An arginine gives this site its character: it stands midway along a helix of the target, among small alanines and further arginines, with a strip of acidic loop close by. The target is isoprenyl transferase from Myxococcota, an enzyme that builds isoprenoid chains, and the binder is a nanobody. Structures and outcomes alike are computed, not measured: each reported effect rests on how a structure prediction model scores the interface.

Target sequence: MNERTLPRHIAIILDGNGRWATSRGLPRTKGHESGVHKVRLAARACHERKIPVLTVYAFSAANWSRPAEEVDNLMRICREFAEDAHDELVSRGVRVVVVGDIDDEVPTATRKATERLIADTAGGTSMTLALALNYGGRRDMVNAMRAVAAQARAGLLLPEDIDPVSVRRFLSTSELPDADLVIRTGGEQRLSDFLPFEAAFAELFFTETLWPDFSEATLDDALAFYARRQRRFGRTDEQVGRTATTAEIGSI

Starting nanobody sequence: QVQLVESGGGVVQPGRSLRLSCAASGSIRSFLLSGWYRQAPGKQRELVASIVRNGRYSNYADSVKGRFTISRDNSKNTMYLQMNSLKPEDTAVYYCYALKVKSRSGDYSTLYEYWGQGTQVTVSS

Predicted complex (target, then binder):
Amino acid sequence: MNERTLPRHIAIILDGNGRWATSRGLPRTKGHESGVHKVRLAARACHERKIPVLTVYAFSAANWSRPAEEVDNLMRICREFAEDAHDELVSRGVRVVVVGDIDDEVPTATRKATERLIADTAGGTSMTLALALNYGGRRDMVNAMRAVAAQARAGLLLPEDIDPVSVRRFLSTSELPDADLVIRTGGEQRLSDFLPFEAAFAELFFTETLWPDFSEATLDDALAFYARRQRRFGRTDEQVGRTATTAEIGSI
Amino acid sequence: QVQLVESGGGVVQPGRSLRLSCAASGSIRSFLLSGWYRQAPGKQRELVASIVRNGRYSNYADSVKGRFTISRDNSKNTMYLQMNSLKPEDTAVYYCYALKVKSRSGDYSTLYEYWGQGTQVTVSS
């Protein structure tokens, strides 16, 4: 796979933890615990393949409607990830950022562990790992719209100067490039409010693999899918100075 | 609730510098927009500078462009206004301002505005 066919930003929707556990007669917590180890595997695999940005959908705003015990366990698991992955992420030069809102609804212990991880990895330059915690894409867009309106009211922005760039500055993802590849495990084929602005032009890879079964092979399948899509359309985007056969353009 | 406390104001001669600080009582990570307003005697409060959540984009009133610099430090929960080449027309009470998101169920958030108490900056010969 050459440099032109690698995505800059992979975003993953982590689905299937509950079904993985219950299909094995295990408590749902065991599925979430197994799944969190795969976040480290995914980050490591992306780092080794020199993927600059990985975003993982760690906790959606819609997840608050789950049973309180499950929510508490998910929050504990998020805290433990931030604590347990800390030294590896620091040593690999991975910069951790959060998207979403961890200030008010997220338990203090989870928020503080996440803040420490962010602070201690802030100097990382090899890769960015974005944790979508208490994240809702439509909510994030509404917040950005309100911030744009506040600037316009203050006279710092004219309505005719509003464009995708100016809106993007207020999204919680503003320091990330748009997603090039969205991966969803667990068999569903929808975005579930994940990065609706940022993934507008992303390739969408859906797999039946449940998140706790995620592997480097799963990632490589998604990357091969992405590469095929780029070769299929890359010729039409580069109309000068290329020597590509029609067979390469026509093959899938 | 978040409290904002300004410091660094004072009396200075024209051409000199001041650095204003705004310490928040809690995390500033959820501040979508932070800024500084000022109000001179007999005038309406005006926005001087603003900075977005990630710290990478700032806007300035025309009257201060090139002289003032806004920044934020999430690790210290503090916002700053560096004011260089001060002029008498910069004399005002300077207020720290933040627009904070608070998440709610149902895909929408409530926005809260927070203001500091103000710090006086006086530029006179």
């Amino acid at each position: 796979m050459n440099e032109r066919t690698l995505p800059r930003h992979i975003a993953i929707i982590l689905d299937g933890n509950g079904r993985w556990a219950t299909s094995r007669g295990l408590p749902r917590t065991k599925g979430h615990e197994s799944g969190v180890h795969k976040v480290r595997l995914a980050a490591r695999a992306c780092h080794e393949r020199k993927i600059p940005v990985l975003t993982v959908y760690a906790f959606s705003a819609a997840n608050w409607s789950r049973p309180a015990e499950e929510v508490d366990n998910l929050m504990r698991i998020c805290r433990e990830f931030a604590e347990d992955a800390h030294d590896e992420l620091v040593s690999r030069g991975v910069r951790v950022v959060v998207v979403g809102d961890i200030d008010d609804e997220v338990p203090t212990a989870t928020r503080k562990a996440t803040e420490r991880l962010i602070a201690d990895t802030a100097g990382g330059t090899s890769m960015t790992l974005a944790l979508a915690l208490n994240y809702g894409g439509r909510r994030d867009m509404v917040n950005a719209m309100r911030a744009v309106a506040a600037q316009a009211r203050a006279g710092l922005l004219l309505p005719e100067d509003i464009d995708p760039v100016s809106v993007r500055r207020f999204l919680s993802t503003s320091e990330l490039p748009d997603a090039d590849l969205v991966i969803r495990t667990g068999g569903e084929q929808r975005l579930s409010d994940f990065l609706p602005f940022e993934a507008a032009f992303a390739e969408l890879f859906f797999t039946e693999t449940l998140w706790p079964d995620f592997s480097e092979a799963t990632l490589d399948d998604a990357l091969a899918f992405y590469a095929r899509r780029q070769r299929r359309f890359g010729r039409t985007d580069e109309q000068v100075g290329r020597t590509a056969t029609t067979a390469e353009i026509g093959s899938i | 609730q978040v409290q904002l406390v300004e410091s660094g104001g004072g009396v200075v001669q024209p051409g000199r510098s001041l650095r204003l600080s705004c310490a928040a009582s809690g995390s500033i990570r959820s501040f979508l927009l932070s800024g500084w307003y000022r109000q001179a005697p007999g005038k309406q409060r005006e926005l001087v500078a603003s900075i977005v959540r990630n710290g990478r984009y700032s806007n300035y009133a025309d009257s201060v462009k090139g002289r003032f610099t806004i920044s934020r430090d999430n690790s210290k929960n503090t916002m700053y206004l560096q004011m260089n080449s001060l002029k008498p027309e910069d004399t005002a009470v300077y207020y720290c301002y933040a627009l904070k998101v608070k998440s709610r169920s149902g895909d929408y958030s409530t926005l809260y505005e927070y203001w500091g108490q103000g710090t006086q900056v006086t530029v006179s010969s």

Numbering runs sequentially along each chain. The distinctive arginine is the target's Arg146, and its helix also carries Arg139, Asn143, Ala147, Ala150, Gln151 and Arg153. The acidic loop spans Asp101 to Glu105, and Glu115 lies nearby. In the starting model, the binder's CDR1 meets Asp103, Glu115 and the helix; CDR2 reaches Phe170 and Ser174; CDR3 covers the arginines, with binder Glu113 paired to target Arg153.

## Trial 1: L111A

The mutation L111A, in CDR3, greatly increases predicted affinity, and the alanine version becomes the incumbent. Leu111 packs on the target's Arg146, and so does Ala111. The listed contacts therefore don't explain the gain. One inference is that a large greasy side chain is simply not needed beside this charged residue.

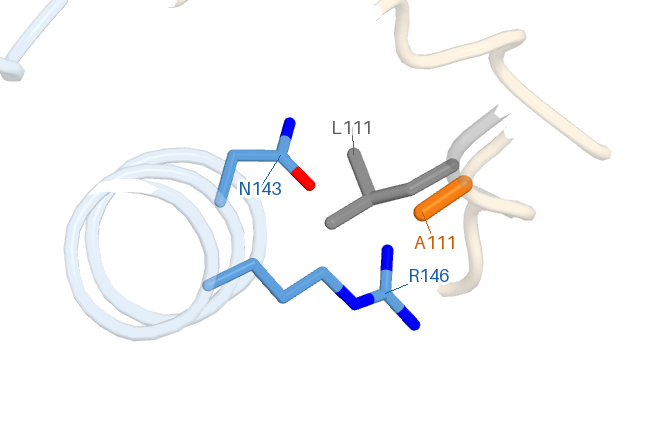
Close-up of L111A, with the old side chain in gray, the new one in orange and the target's Asn143 and Arg146 in blue. Each close-up shows one of several predicted models, with close polar atoms joined by dashes; the text follows the consensus of the predictions, so the two can differ.

## Trial 2: R29G

With R29G, in CDR1, the modelled interface deteriorates, so the incumbent keeps its arginine. Arg29 packs on the target's Ile102 and Glu115 and forms salt bridges with Asp103 and Glu115. Gly29 makes no steady contact with the target, and binder Lys102 also loses its packing on Asp104. The likely reason is lost charge: glycine has no side chain to answer the two acids.

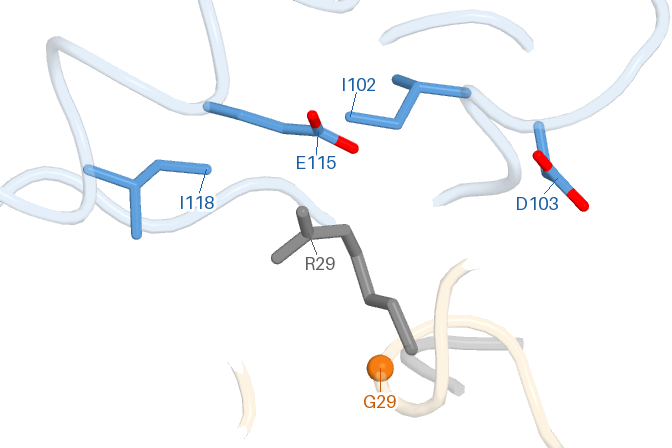
Close-up of R29G, with the target's Ile102, Asp103, Glu115 and Ile118.

## Trial 3: E113D

Predicted affinity decreases when E113D shortens this CDR3 acid, and the mutation is dropped. Glu113 holds a salt bridge with the target's Arg153; Asp113 has no steady contact. The charge is unchanged, so the shorter side chain probably fails to reach. New packing of binder Arg56 on target Glu175 does not make up for it.

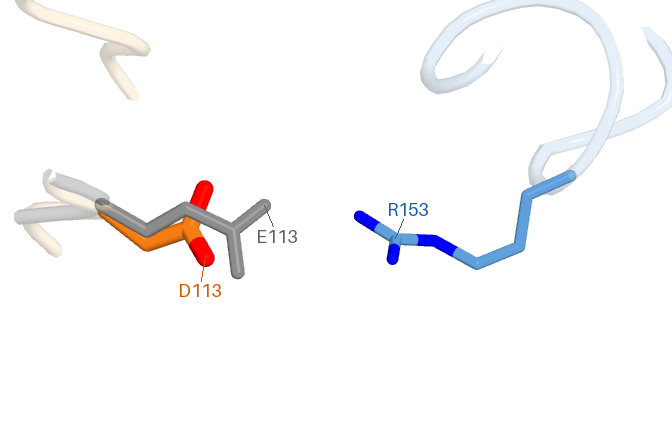
Close-up of E113D, with the target's Arg153.

## Trial 4: R104K

R104K, in CDR3, leaves predicted affinity about where it was, and the incumbent stands. Arg104 only grazes the target's Glu105 and Arg139, whereas Lys104 makes a backbone hydrogen bond to Arg139. Binder Leu33 also gains packing on Phe170. Swapping one positive side chain for another, where the original had little hold, plausibly changes little.

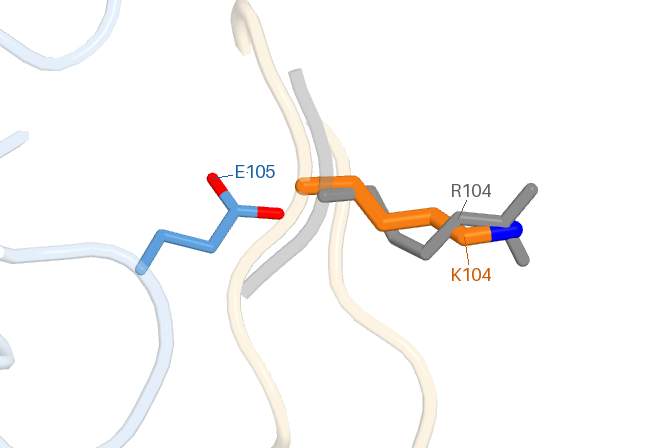
Close-up of R104K, with the target's Glu105.

## Trial 5: L32I

The modelled interface improves with L32I, in CDR1, and isoleucine joins alanine 111 in the incumbent. Leu32 packs on the target's Asn143; Ile32 packs on Asn143 and Ala147. Elsewhere, Arg56 now packs on Glu175, Arg104 forms a backbone hydrogen bond to Arg139, and Asp107 packs on Arg138, while Ser30 loses its packing on Asp103. The two side chains are equally greasy, so the gain may come from a better fit against the small alanine, though the other shifts could contribute.

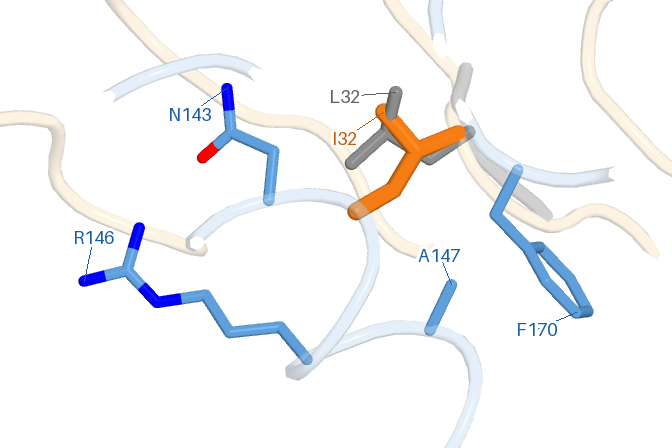
Close-up of L32I, with the target's Asn143, Arg146, Ala147 and Phe170.

## Trial 6: E113Y

E113Y puts an aromatic ring at the CDR3 position that faces Arg153, and predicted affinity decreases; glutamate stays in the incumbent. The salt bridge between Glu113 and the target's Arg153 disappears, and Tyr113 makes only marginal contact with Ala150. Arg104's backbone bond to Arg139 and Asp107's packing on Arg138 go too, while Ser30 regains packing on Asp103. Tyrosine has size but no negative charge to offer the arginine, which probably explains the loss.

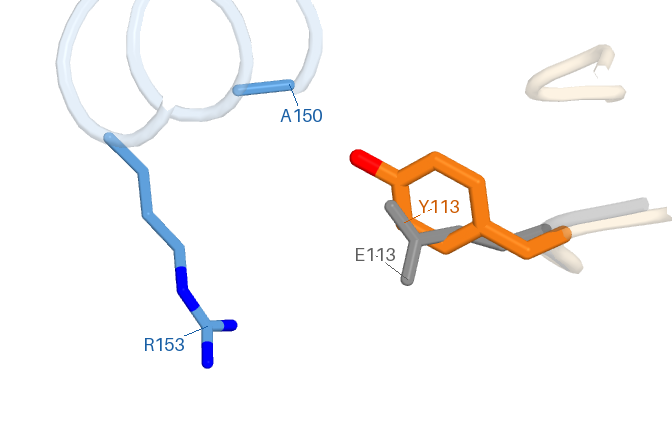
Close-up of E113Y, with the target's Ala150 and Arg153.

## Trial 7: R56D

For R56D, in CDR2, the prediction hardly moves, and the incumbent is unchanged. Arg56 packs on the target's Glu175; Asp56 makes only slight contact with Ser174 and Glu175. Nearby, binder Asn54 gains a hydrogen bond to the backbone of Ser172. An acid beside Glu175 brings like charges together, which may cancel whatever Asn54 adds.

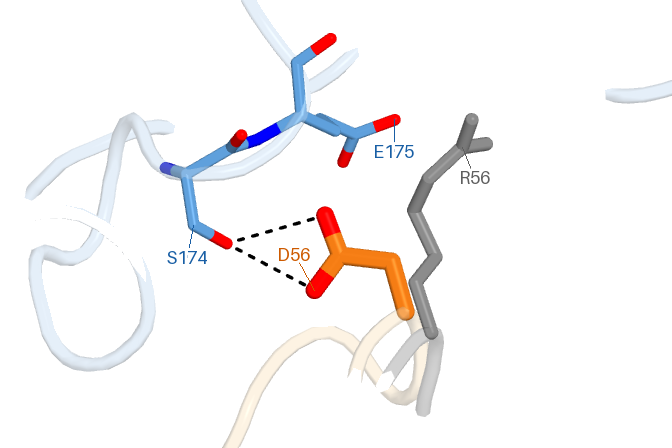
Close-up of R56D, with the target's Ser174 and Glu175.

## Trial 8: S103T

S103T, in CDR3, makes next to no difference to predicted affinity, so serine remains. Ser103 packs on the target's Asp101 and hydrogen-bonds to it through both side chain and backbone. Thr103 keeps the packing, adds Arg139, and exchanges those bonds for a backbone one to Asp104 and another to Glu105. Ser30, Leu33 and Asn59 gain packing, while Asp107 loses its packing on Arg138. Both residues carry a small hydroxyl, so one set of polar contacts seems to replace the other.

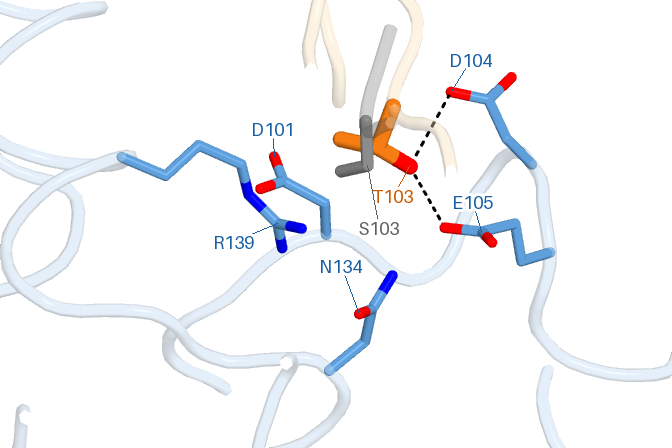
Close-up of S103T, with the target's Asp101, Asp104, Glu105, Asn134 and Arg139.

## Trial 9: L99T

L99T, in CDR3, makes the modelled interface deteriorate badly, and leucine is retained. Leu99 packs on the target's Arg146; Thr99 has no steady contact. Asp107 also loses its packing and salt bridge with Arg138, and Arg104's backbone bond moves from Arg139 to Glu105, though Tyr108 gains packing on Arg139. Threonine is smaller and more polar, so lost greasy bulk is a reasonable explanation, with the shifts around it perhaps adding to the damage.

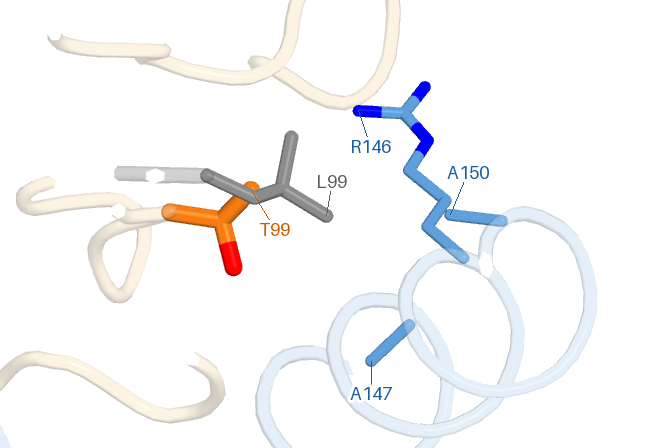
Close-up of L99T, with the target's Arg146, Ala147 and Ala150.

## Trial 10: D107Y

Mutation D107Y, in CDR3, gives a predicted affinity much like the incumbent's, which therefore stays. Asp107 forms a salt bridge with the target's Arg138 and packs on it, but also sits near Asp193, a like charge. Tyr107 packs on both residues, and Ser105 gains a backbone hydrogen bond to Glu105. Losing an attraction and a repulsion together may leave the balance nearly even.

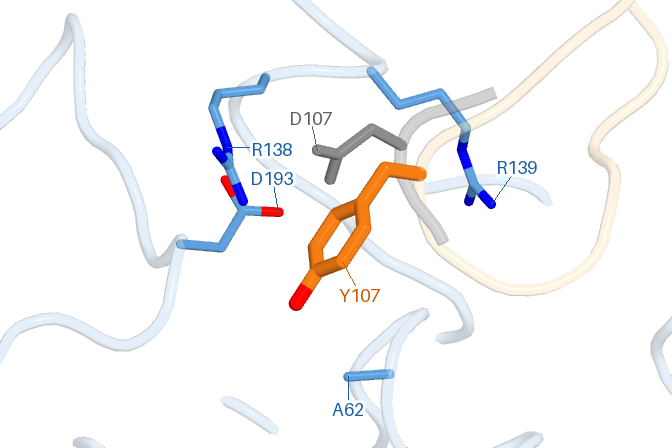
Close-up of D107Y, with the target's Ala62, Arg138, Arg139 and Asp193.

## Trial 11: R56S

Predicted affinity increases with R56S, in CDR2, and serine enters the incumbent beside Ala111 and Ile32. Arg56 packs on the target's Glu175, while Ser56 hydrogen-bonds to Ser174. A small, uncharged polar side chain appears to suit this spot, where the aspartate tried earlier found only slight contact.

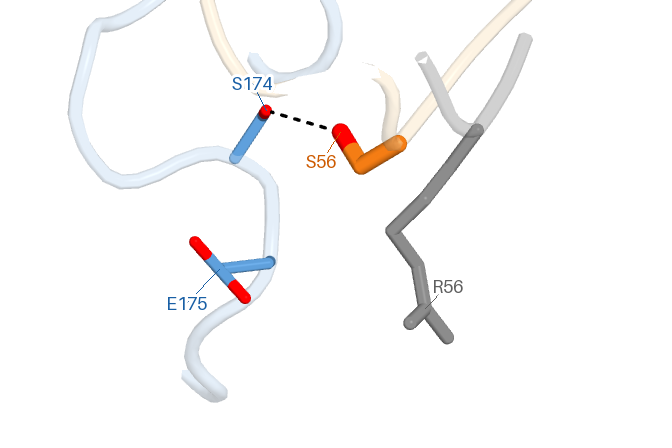
Close-up of R56S, with the target's Ser174 and Glu175.

## Trial 12: S30R

S30R places a positive charge in CDR1, facing the acidic loop, and the modelled interface deteriorates; serine is kept. Ser30 packs on the target's Asp103 and hydrogen-bonds to it through side chain and backbone. Arg30 packs on Asp101 and Asp103 and gains a salt bridge with Asp104, but those hydrogen bonds are gone. The added charge apparently does not repay the loss of a small residue's close polar contacts.

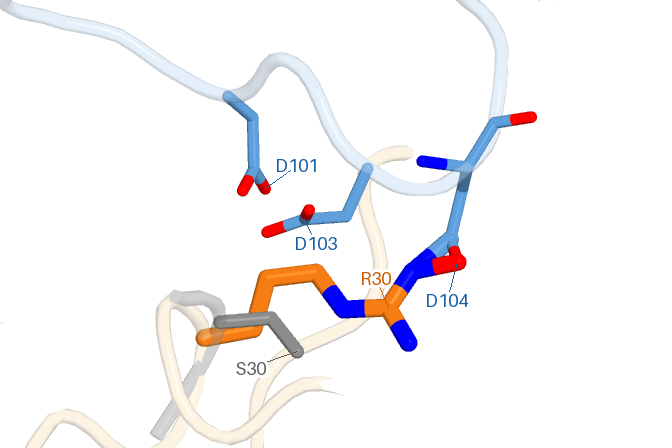
Close-up of S30R, with the target's Asp101, Asp103 and Asp104.

## Trial 13: L33Y

L33Y, in CDR1, sharply decreases predicted affinity, so the incumbent retains leucine. Leu33 packs on the target's Ala147 and Gln151. Tyr33 touches these plus Ala150 and Phe170, and Ile32, Val52 and Tyr57 gain contacts as well. Yet Asn59 loses its hydrogen bonds to Gln151 and to the backbone of Leu156. The larger ring may be displacing neighbours, which more contacts at position 33 do not offset.

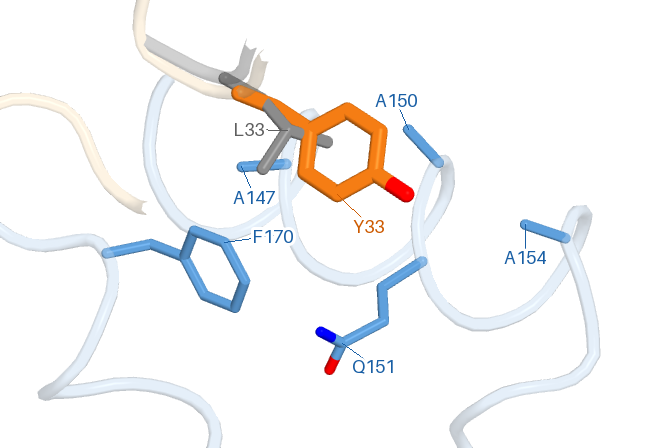
Close-up of L33Y, with the target's Ala147, Ala150, Gln151, Ala154 and Phe170.

## Trial 14: L33Q

The same position receives a polar side chain in L33Q, and again the modelled interface deteriorates greatly; leucine holds. Gln33 packs on and hydrogen-bonds to the target's Gln151, but packing on Ala147 is lost. Ser56 loses its bond to Ser174, and Asp107 its packing on Arg138. Glutamine is nearly leucine's size, so its polarity is the likelier fault beside a greasy alanine.

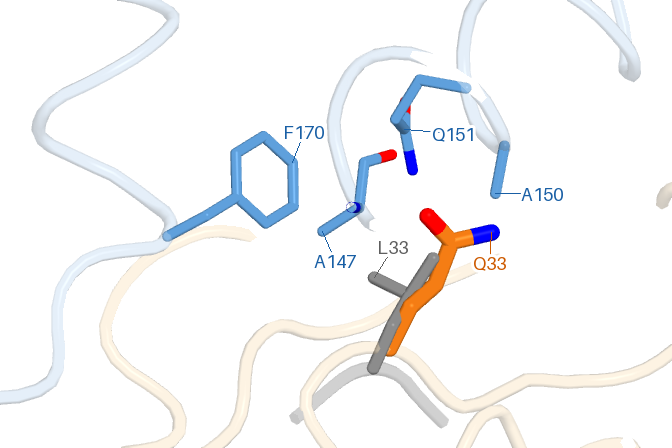
Close-up of L33Q, with the target's Ala147, Ala150, Gln151 and Phe170.

## Trial 15: Y97V

Under Y97V, in CDR3, predicted affinity decreases, and tyrosine stays. Tyr97 hydrogen-bonds to the target's Arg153; Val97 makes no steady contact, and Asp107 loses its packing on Arg138. Valine has no polar group with which to replace the bond, probably the main cost.

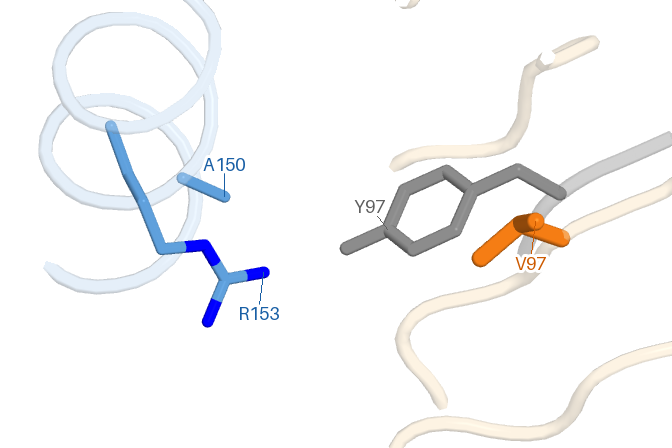
Close-up of Y97V, with the target's Ala150 and Arg153.

## Trial 16: R29P

R29P, back in CDR1, brings a large decrease in predicted affinity, and the incumbent keeps Arg29. That arginine packs on the target's Ile102 and Glu115, forms a salt bridge with Glu115 and makes a backbone hydrogen bond to Asp103. Pro29 has no steady contact, and Leu33 loses its packing on Gln151. As with glycine, the missing positive charge is the simplest explanation.

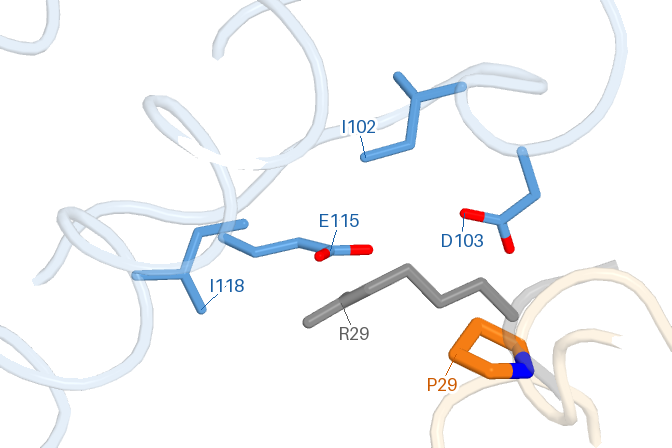
Close-up of R29P, with the target's Ile102, Asp103, Glu115 and Ile118.

## The final design and what the target wants

The overall best design carries L111A, L32I and R56S, and its predicted affinity is far above the starting nanobody's. Whether it really binds is unknown.

Final nanobody sequence: QVQLVESGGGVVQPGRSLRLSCAASGSIRSFILSGWYRQAPGKQRELVASIVRNGSYSNYADSVKGRFTISRDNSKNTMYLQMNSLKPEDTAVYYCYALKVKSRSGDYSTAYEYWGQGTQVTVSS

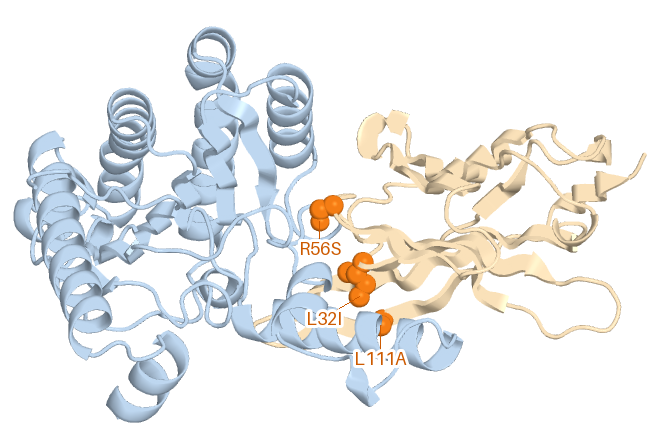
The whole final complex, with the target in pale blue, the binder in pale orange and the side chains that differ from the start as orange spheres.

The predictions favor matching each part of this site with its own chemistry. Facing Glu115 and Asp103, position 29 wants a long positive side chain; glycine and proline both fare worse. Facing Arg153, position 113 wants an acid with glutamate's reach, since neither a shorter acid nor an uncharged ring serves, and Tyr97 supports it with a hydrogen bond.

Along the helix, the predictions favor greasy side chains of fitted size: leucine at 33, where both a larger ring and a polar residue do badly, leucine at 99 against Arg146, and isoleucine at 32. At 111, alanine is preferred to leucine, for reasons the contacts leave open.

Small polar residues suit position 30, by Asp103, and position 56, by Ser174. Positions 103, 104 and 107 tolerate the single changes tried there. What to avoid is extra bulk at 33, lost charge at 29 or 113, and the assumption that a new salt bridge or a longer set of contacts must strengthen the predicted interface.